Editing an antibody Fv against a PepSY-like protein

The target was a putative beta-lactamase-inhibitor-like PepSY-like domain-containing protein from Duncaniella dubosii, possibly a single domain of it: MVYRTILSGSGVKSFSQNDSGYKVKITNGASLSFDTEYSWTFIDGNGVRLPEVIVYNQLPPALFNYLQGIEQQADVYAMSRDKTYYKLTMHDTIIIYEISTGKISYPDGKTLDT

The starting binder was an antibody Fv: VH: QVQLQESGPGLVAPSQSLSITCTVSGFSLTNFSVNWVRQPPGKGLEWLGMISLSGNTSYNSALKSRLSISKDNSKSQVFLKMNSLHTDDTARYYCARAGIGALAYWGQGTTLTVSS VL: DIVLTQSPASLSASVGETVTITCRASGNIGKKLAWYQQKQGKSPQLLVYYTSNLGDGVPSRFSGSGSGTQYSLKINSLQPEDFGSYYCQHRYSSPRTFGGGTKLEIK

Modelled complex:
Amino acid sequence: MVYRTILSGSGVKSFSQNDSGYKVKITNGASLSFDTEYSWTFIDGNGVRLPEVIVYNQLPPALFNYLQGIEQQADVYAMSRDKTYYKLTMHDTIIIYEISTGKISYPDGKTLDT
Amino acid sequence: QVQLQESGPGLVAPSQSLSITCTVSGFSLTNFSVNWVRQPPGKGLEWLGMISLSGNTSYNSALKSRLSISKDNSKSQVFLKMNSLHTDDTARYYCARAGIGALAYWGQGTTLTVSS
Amino acid sequence: DIVLTQSPASLSASVGETVTITCRASGNIGKKLAWYQQKQGKSPQLLVYYTSNLGDGVPSRFSGSGSGTQYSLKINSLQPEDFGSYYCQHRYSSPRTFGGGTKLEIK
Repeated sequence: MVYRTILSGSGVKSFSQNDSGYKVKITNGASLSFDTEYSWTFIDGNGVRLPEVIVYNQLPPALFNYLQGIEQQADVYAMSRDKTYYKLTMHDTIIIYEISTGKISYPDGKTLDT
Repeated sequence: QVQLQESGPGLVAPSQSLSITCTVSGFSLTNFSVNWVRQPPGKGLEWLGMISLSGNTSYNSALKSRLSISKDNSKSQVFLKMNSLHTDDTARYYCARAGIGALAYWGQGTTLTVSS
Repeated sequence: DIVLTQSPASLSASVGETVTITCRASGNIGKKLAWYQQKQGKSPQLLVYYTSNLGDGVPSRFSGSGSGTQYSLKINSLQPEDFGSYYCQHRYSSPRTFGGGTKLEIK
């Protein structure tokens, strides 16, 4: 699903696999990483903003609603996640979303206004 | 705590080049973009350009041909370079850290005088 | 480039008055507008980001509003420390231009 939207008009440039999961590079420069269960762990536009539909479909609703409320949903350049956090690379900063609490913060620990 | 400090030559002759260094502390340049802003004496703020956390740059359209912004993440330094200086480039030069919504942290600024 | 036009360029007011400063954009900036206060000889300080959110430590007598191309900063019950210059800035696109400024002076 996510890689098909990123692949729009492009193809797979390379593919690799190890004990931790899978990595895919796209001819348009984007990169995707997946765990062993084929769940994405990293989506990188590699300097290009991610399609809004990917941001909408892949983020927790509370995090997407925050971005939409400040009209930054089209300014996400990369996303990573694990069992604890979502981490968004924006144009000016990084945002961290803690899954268990819904807390949104900068990497320096300061809480964003939400 | 977040701090930014500009340092530059103070006085430069016309047609020469400017190099100003912004030294930051309390945050990593890999996590925040930095903007450059200047203010001529008695006048308003003018945005000069920025360097993103990933190293992408953008510039004031009128000054683009003369400006270059770069950084060294390991040294916590951002560099502003401007060529072909005019007396109109006399101003106080600021660096500022951009957050999600705005420039919340500013340096004290450094004054550049362009004079013969 | 998006041009921000601030109005008025200067304004005199008394302590206790309410004033409004406006910022008009030459194109829709999607509420990606900040306001800064600058006191004489000091660095700018963030007042408002994303149109209406107060910066850290900013008194509630400040408020921002607007959408599209029309934005305002309102200062209720002016205090002596509110006199200085005010600038709007957009972050909708590059370049991230500033308005021309509004100087607020004591009457």

Heavy- and light-chain residues carry H: and L:, and target residues have no prefix. Numbering is sequential along each chain and follows no antibody scheme. All structures here were computed, and each verdict on binding is a prediction from a modelled interface, with nothing measured.

The site centred on the target's loop from Met90 to Thr93. There, Asp92 formed salt bridges with L:Arg91 and L:Arg96 and hydrogen bonds with H:Ser33. CDR-H1 lay along Thr93, Ile94 and Pro107, while H:Ile100 of CDR-H3 rested against Met90, Thr93 and Ile95. Farther out, L:Tyr50 met Ile70 and Glu71, H:Arg97 paired with Asp108, and L:Lys32 paired with Asp75. Each step edited the incumbent, meaning the best design so far, and was judged against it.

The first step changed H:Phe32 to Leu and L:Leu54 to Phe. The phenylalanine had rested against Thr93, Tyr106 and Pro107, while the leucine had no lasting contact. The result was a predicted loss, and both edits were dropped. The variant could not be placed reliably on the target. Leucine may have been a poor substitute for a flat ring beside tyrosine and proline, although the light-chain edit could also have mattered.

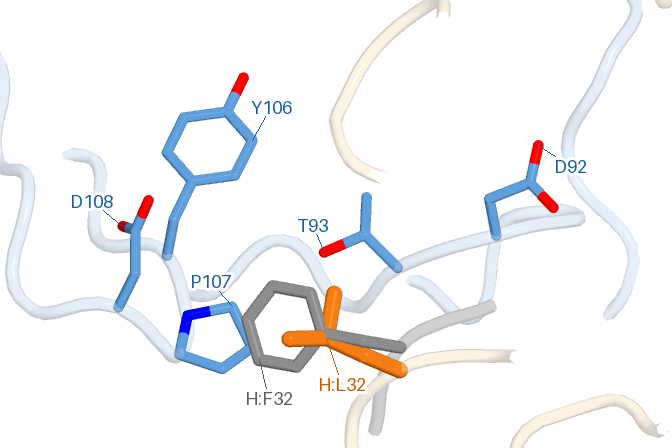
H:Phe32 to Leu near Thr93, Tyr106 and Pro107, with the old side chain gray, the new one orange and target residues blue. Here and below, any dashes link polar atoms that lie close in one sampled model; the discussion ignores those that don't recur across predictions.

The next step changed H:Ser33, which hydrogen-bonded to Asp92, to Lys, and L:Tyr50, which lay against Ile70 and bonded to the Glu71 backbone, to Leu. The modelled interface deteriorated sharply, and the incumbent stayed. No trustworthy pose emerged. Lysine might seem a natural partner for aspartate, but the serine sat backbone to backbone with Asp92, probably leaving little room for a long side chain.

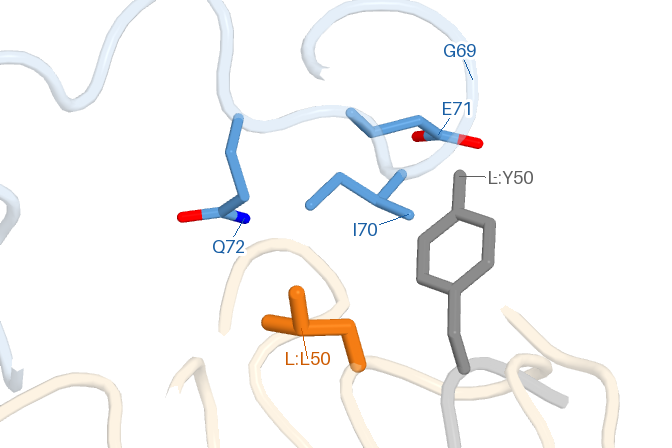
L:Tyr50 to Leu beside Ile70 and Glu71.

Step three changed H:Leu53 to Asp and L:Gly30 to Gln. The leucine had covered Asp92 and Ile94, and the glycine only grazed Glu71. The pair was predicted to be very harmful and was discarded. With the pose uncertain, chemistry offered the only guide: aspartate would have removed hydrophobic cover from Ile94 and put a negative charge beside Asp92.

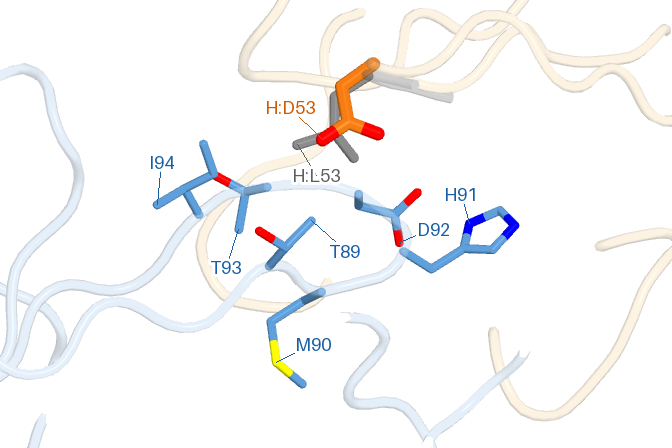
H:Leu53 to Asp near Asp92 and Ile94, overlaid on the incumbent's pose.

Step four changed H:Met50 to Lys, H:Arg97 to Lys and L:Tyr50 to Trp. These residues had touched His91, paired with Asp108 and met Ile70 and Glu71, respectively. A large predicted loss ruled the set out. No dependable structure showed why. Lysine keeps arginine's charge but changes its reach, and tryptophan needs more space than tyrosine, so even the conservative edits could have contributed.

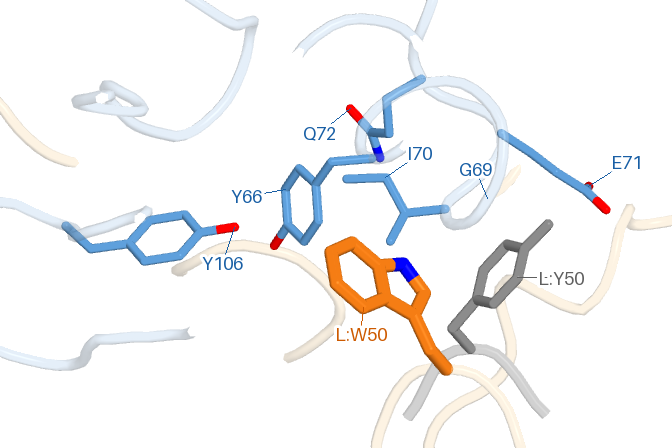
L:Tyr50 to Trp among Tyr66, Ile70, Glu71 and Gln72.

Step five changed H:Phe32 to Glu, H:Ser33 to Tyr and L:Tyr50 to Phe. The old residues had contacted the patch around Pro107, the central Asp92 and the Ile70–Glu71 pair, in that order. The modelled interface deteriorated badly, and nothing was kept. The binder's position was again uncertain. A charge on a largely nonpolar patch and a bulky ring beside Asp92 were both plausible causes, so the missing tyrosine hydroxyl could not be singled out.

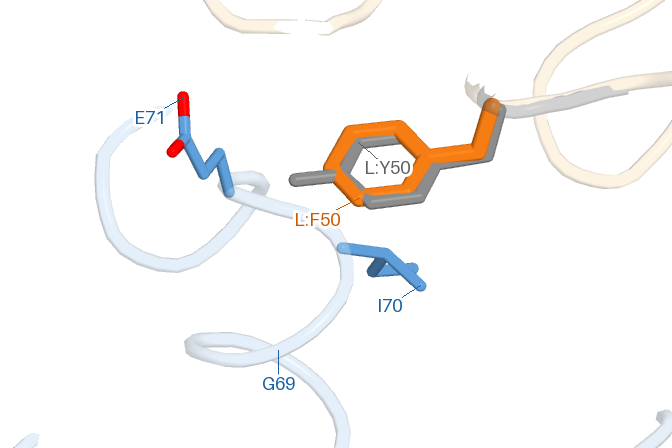
L:Tyr50 to Phe near Gly69, Ile70 and Glu71, overlaid on the incumbent's pose.

Step six changed H:Phe32, the ring against Tyr106 and Pro107, to Ile, and H:Ile100 to Leu. Besides its nonpolar contacts, H:Ile100 had used its backbone to hydrogen-bond to Gln72 and Tyr106. This brought a large predicted loss and was rejected. The modelling settled on no clear pose. Both replacements were hydrophobic, which suggested that shape mattered at one or both positions.

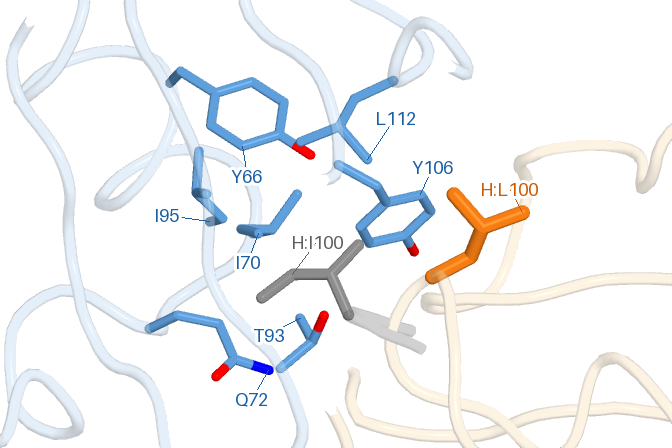
H:Ile100 to Leu amid Gln72, Thr93, Ile95 and Tyr106, overlaid on the incumbent's pose.

Step seven changed H:Ser54 to Arg, H:Asn56 to Arg and H:Gly101 to His. None of the old residues had a consistent target contact. The modelled interface improved, and this variant became the incumbent. H:Arg54 formed a salt bridge with Asp44 and lay against Thr89, while H:His101 hydrogen-bonded to Tyr66 and leaned on Ile70. H:Arg56 found no regular partner. The likely benefit came from longer side chains reaching unused surface while the existing anchors stayed, though no edit was tested alone.

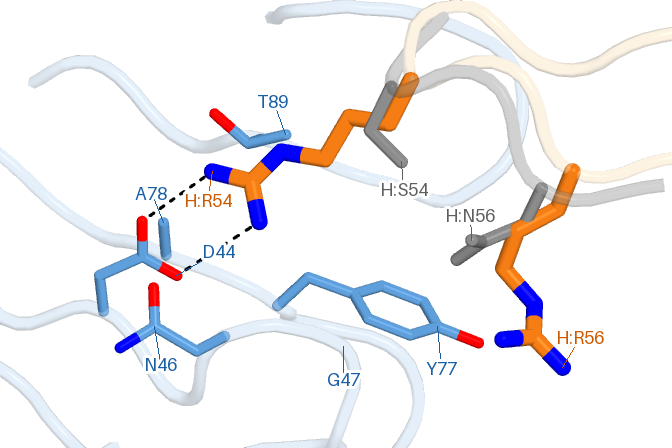
H:Ser54 to Arg and H:Asn56 to Arg near Asp44, Gly47 and Thr89.

Step eight changed H:Gly99, which skimmed Asp92, Thr93 and Tyr106, to Arg, and L:Tyr50, then resting on Ile70, to Ser. The outcome was a large predicted loss, and neither edit survived. The arginine made only glancing contacts, including with Lys110, and the serine hardly reached Ile70. Backbone hydrogen bonds from H:Asn31 to Ile94 and from H:Ile100 to Gln72 disappeared. A side chain in place of glycine may have nudged the loops out of register.

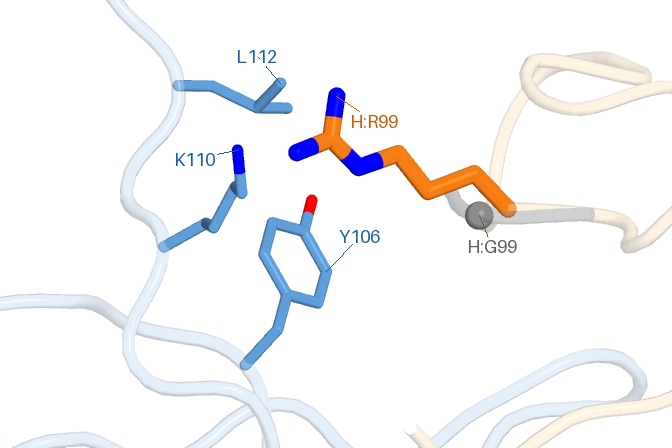
H:Gly99 to Arg beside Tyr106, Lys110 and Leu112.

Step nine changed H:Asn31 to Asp and H:Ser52 to Leu. The asparagine had touched Pro107 and bonded through its backbone to Thr93 and Ile94, while the serine just brushed His91. The pair gave a predicted gain and was carried forward. Aspartate preserved those contacts, as might be expected of a similarly shaped residue bonding through its main chain. Leucine settled against His91, and H:Val2 and H:Tyr105 gained contact with Lys110. Fuller cover of His91 was a plausible contributor.

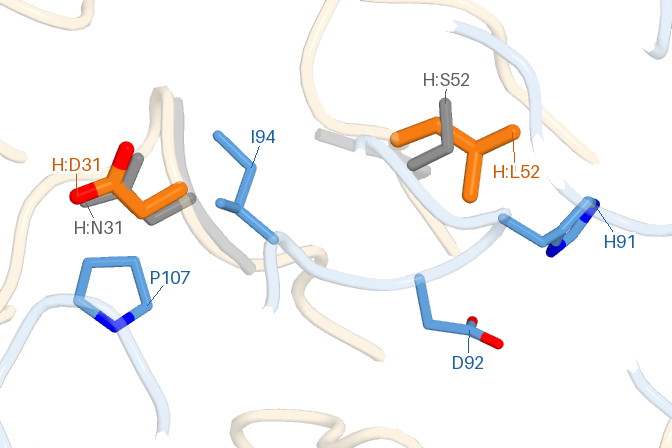
H:Asn31 to Asp and H:Ser52 to Leu near His91, Ile94 and Pro107.

Step ten changed H:Phe32, still against Thr93, Tyr106 and Pro107, to Tyr, and L:Gly30, at the fringe of Glu71, to His. The edits were predicted to be harmful and were set aside. Tyrosine kept the same partners, and histidine added a hydrogen bond to Glu71, while H:Val2 and H:Tyr105 lost their close fit to Lys110. These contacts did not clearly explain the result. An extra hydrogen bond was evidently no guarantee of a predicted gain.

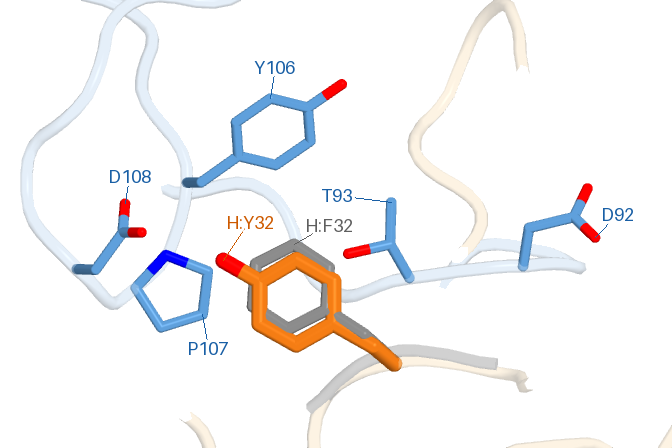
H:Phe32 to Tyr beside Thr93, Tyr106 and Pro107.

Step eleven changed H:Ala98, which sat against Asp92, to Ser, and H:Ala104, which scarcely met Thr114, to Glu. The pair was predicted to be helpful and joined the incumbent. Serine added a hydrogen bond to Asp92, and glutamate lay against Tyr106 and bonded to it. L:Asp56 also gained a salt bridge with Lys110, although H:Ser33 gave up a bond to Asp92 and H:His101 lost its bond to Tyr66. The new polar contacts, made without much added bulk at the centre, may have outweighed those losses.

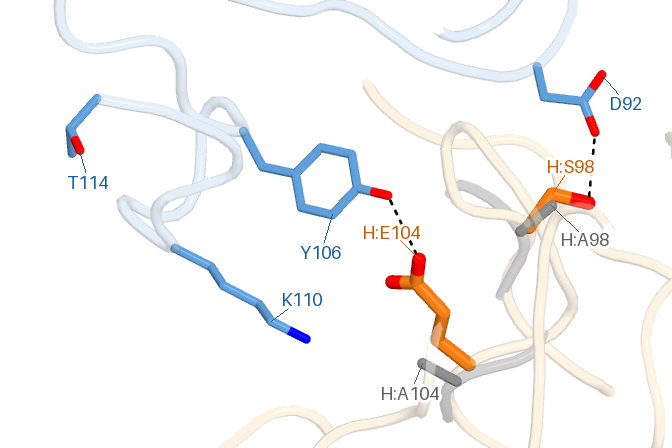
H:Ala98 to Ser and H:Ala104 to Glu near Asp92, Tyr106 and Lys110.

Step twelve changed H:Ser33, bonded to the Asp92 backbone, to Arg, and H:Gly99, in light contact with Asp92, Thr93 and Tyr106, to Asn. The modelled interface deteriorated severely, so the incumbent held. No credible pose was found. Both edits enlarged small residues close to Asp92, and crowding would fit the earlier results at both positions.

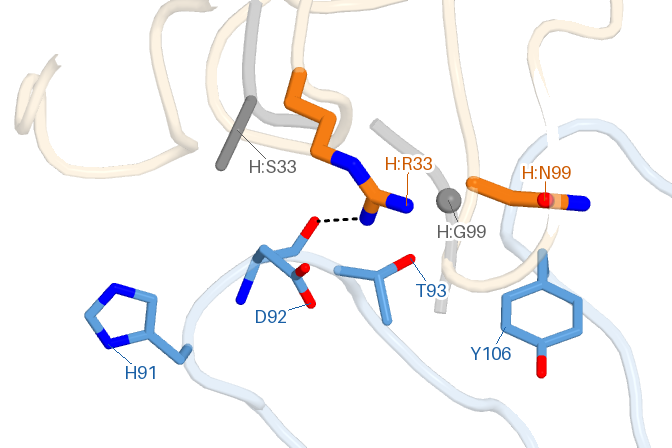
H:Ser33 to Arg and H:Gly99 to Asn around His91, Asp92, Thr93 and Tyr106.

Step thirteen changed L:Asp56 to Phe and L:Arg96 to Tyr. The aspartate had paired with Lys110, and the arginine had paired with Asp92 and hydrogen-bonded to His91. A predicted loss followed, and both were dropped. Phenylalanine made no stable contact, tyrosine merely rested against His91, and H:Ile100 lost its hold on Gln72 and Thr93. The rings probably could not compensate for the lost charge pairing.

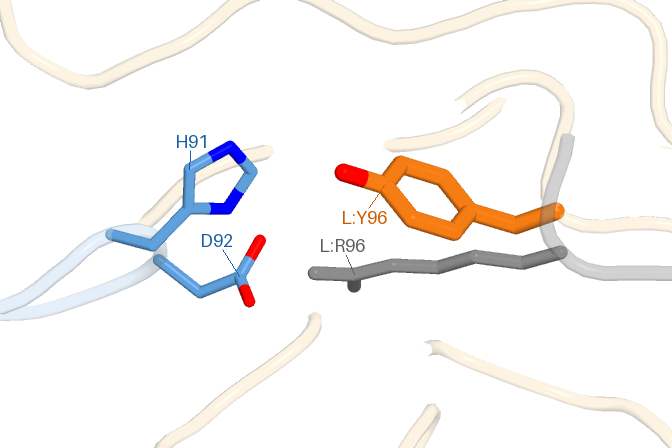
L:Arg96 to Tyr beside His91 and Asp92.

Step fourteen changed H:Met50, by then only grazing Asp92, to Ser, and L:Tyr50, which touched Ile70 and bonded to Glu71, to Lys. The pair was predicted to be harmless but offered no advantage, so the incumbent remained. Serine had no consistent partner, while lysine hydrogen-bonded to the Gly69 backbone. Tyrosine was therefore replaceable here, perhaps because lysine also offered a long side chain with a hydrogen-bond donor, and a charge suited to nearby Glu71.

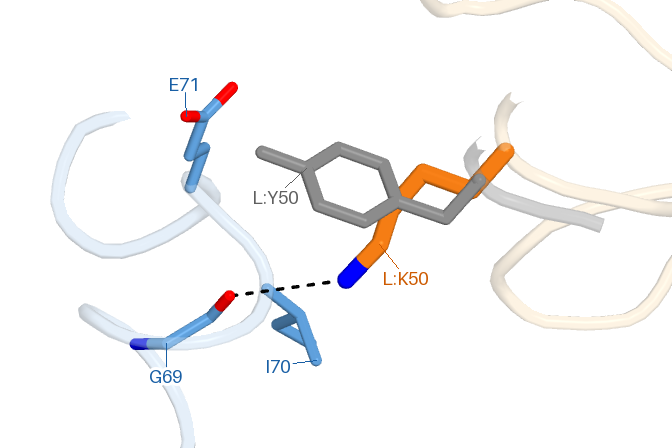
L:Tyr50 to Lys beside Gly69, Ile70 and Glu71.

Step fifteen changed H:Glu104, bonded to Tyr106, to Asp, and L:Gly30, marginally touching Glu71, to Gln. The modelled interface was essentially unchanged, and the edits were not adopted. The shorter acid only brushed Tyr106 and Lys110, and glutamine stayed at the edge of Glu71. The glutamate's hydrogen bond thus seemed dispensable. Tolerance of this glutamine also pointed to H:Leu53 to Asp as the likelier problem in step three.

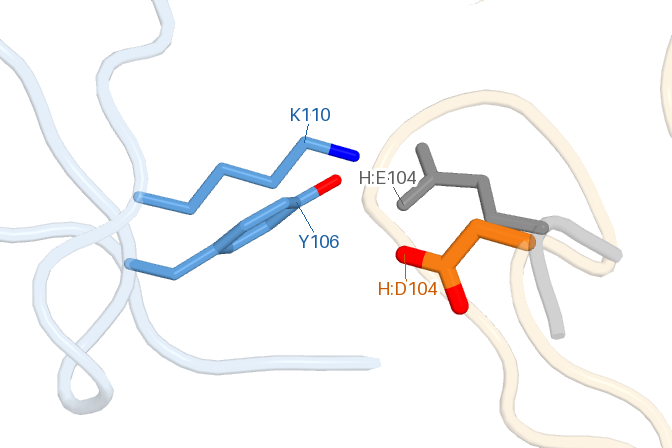
H:Glu104 to Asp near Tyr106 and Lys110.

Step sixteen changed H:Leu52, resting on His91, to Asn, and H:Arg56, loosely touching Gly47 and His91, to Ala. The prediction was neutral, leaving the incumbent in place. Asparagine kept the His91 contact and bonded to its backbone, alanine had no regular partner, and L:Arg96 lost its bond to His91. Position 52 apparently accepted a medium-sized side chain of either polarity, and H:Arg56 had probably contributed little.

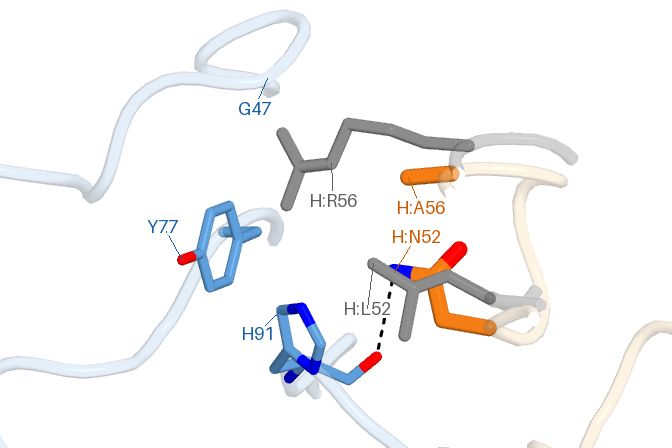
H:Leu52 to Asn and H:Arg56 to Ala near Gly47, Tyr77 and His91.

Step seventeen changed H:Gly99, lying close to Asp92, Thr93 and Tyr106, to Pro, and L:Tyr50, the partner of Ile70 and Glu71, to Asp. The variant suffered a large predicted loss and was discarded. Its pose was unresolved. Proline could have distorted the backbone next to H:Ile100, and aspartate could have been repelled by Glu71.

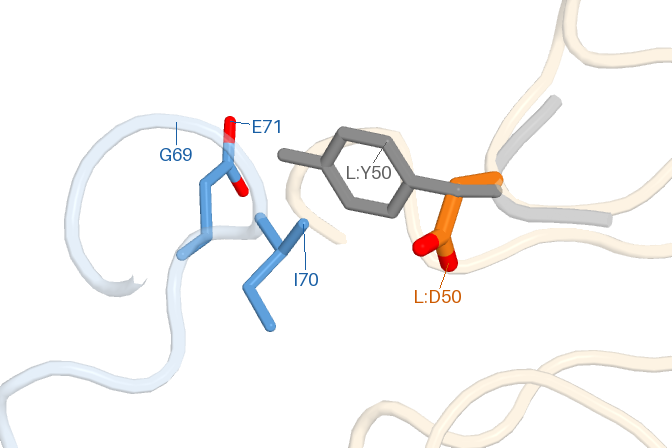
L:Tyr50 to Asp near Gly69, Ile70 and Glu71.

Step eighteen changed H:Asp31 to Leu, H:Phe32 to Met and H:Leu53 to Ser. Together the old residues had covered Asp92 through Ile94, Tyr106 and Pro107. The set was predicted to be very harmful and was not kept. No reliable placement was obtained. Losing the ring at position 32 and the hydrophobic side chain at 53 echoed earlier losses, but the effects could not be separated.

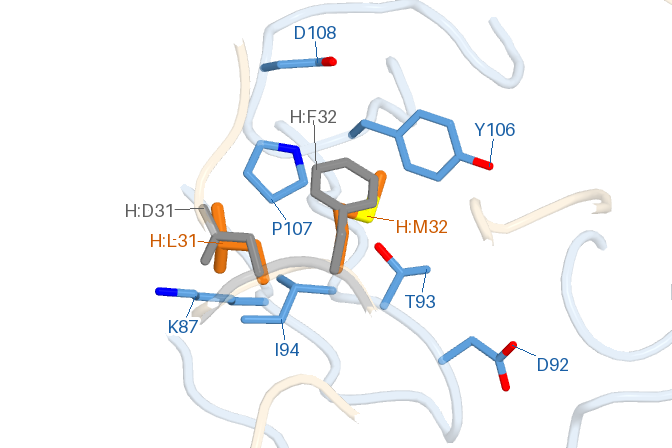
H:Asp31 to Leu and H:Phe32 to Met near Thr93, Ile94, Tyr106 and Pro107, overlaid on the incumbent's pose.

The best design overall was the one from step eleven, with a confidently modelled interface and a large predicted gain over the start. It carried H:Asp31, H:Leu52, H:Arg54, H:Arg56, H:Ser98, H:His101 and H:Glu104, with the light chain unchanged: VH: QVQLQESGPGLVAPSQSLSITCTVSGFSLTDFSVNWVRQPPGKGLEWLGMILLRGRTSYNSALKSRLSISKDNSKSQVFLKMNSLHTDDTARYYCARSGIHALEYWGQGTTLTVSS VL: DIVLTQSPASLSASVGETVTITCRASGNIGKKLAWYQQKQGKSPQLLVYYTSNLGDGVPSRFSGSGSGTQYSLKINSLQPEDFGSYYCQHRYSSPRTFGGGTKLEIK

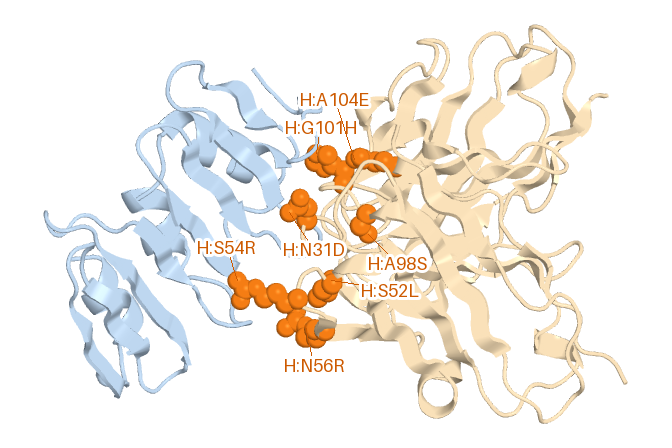
The final complex, with the target pale blue, the binder pale orange and side chains that differ from the start as orange spheres.

Because the edits came in groups, the lessons for single positions remained inferences. The predictions favored a centre built around Asp92, with positive charges at L:Arg91 and L:Arg96 and small hydrogen-bonding residues at H:Ser33 and H:Ser98. Around it they favored the backbone bonds of H:Asp31, the ring of H:Phe32 against Tyr106 and Pro107, and the hydrophobic side chains of H:Leu53 at Ile94 and H:Ile100 at Met90 and Thr93. H:Gly99 was best left without a side chain.

The predicted gains came mostly from extending the rim, with H:Arg54 reaching Asp44, a medium-sized residue at H:52 meeting His91, H:His101 meeting Ile70 and an acid at H:104 near Tyr106 and Lys110. The salt bridges of H:Arg97, L:Lys32 and L:Asp56 persisted in the best design, and L:50 accommodated tyrosine or lysine. The predictions argued against bulk at H:33 or H:99, replacing H:Phe32, small polar residues at H:53, an acid at L:50 facing Glu71, and trading salt bridges for aromatic rings.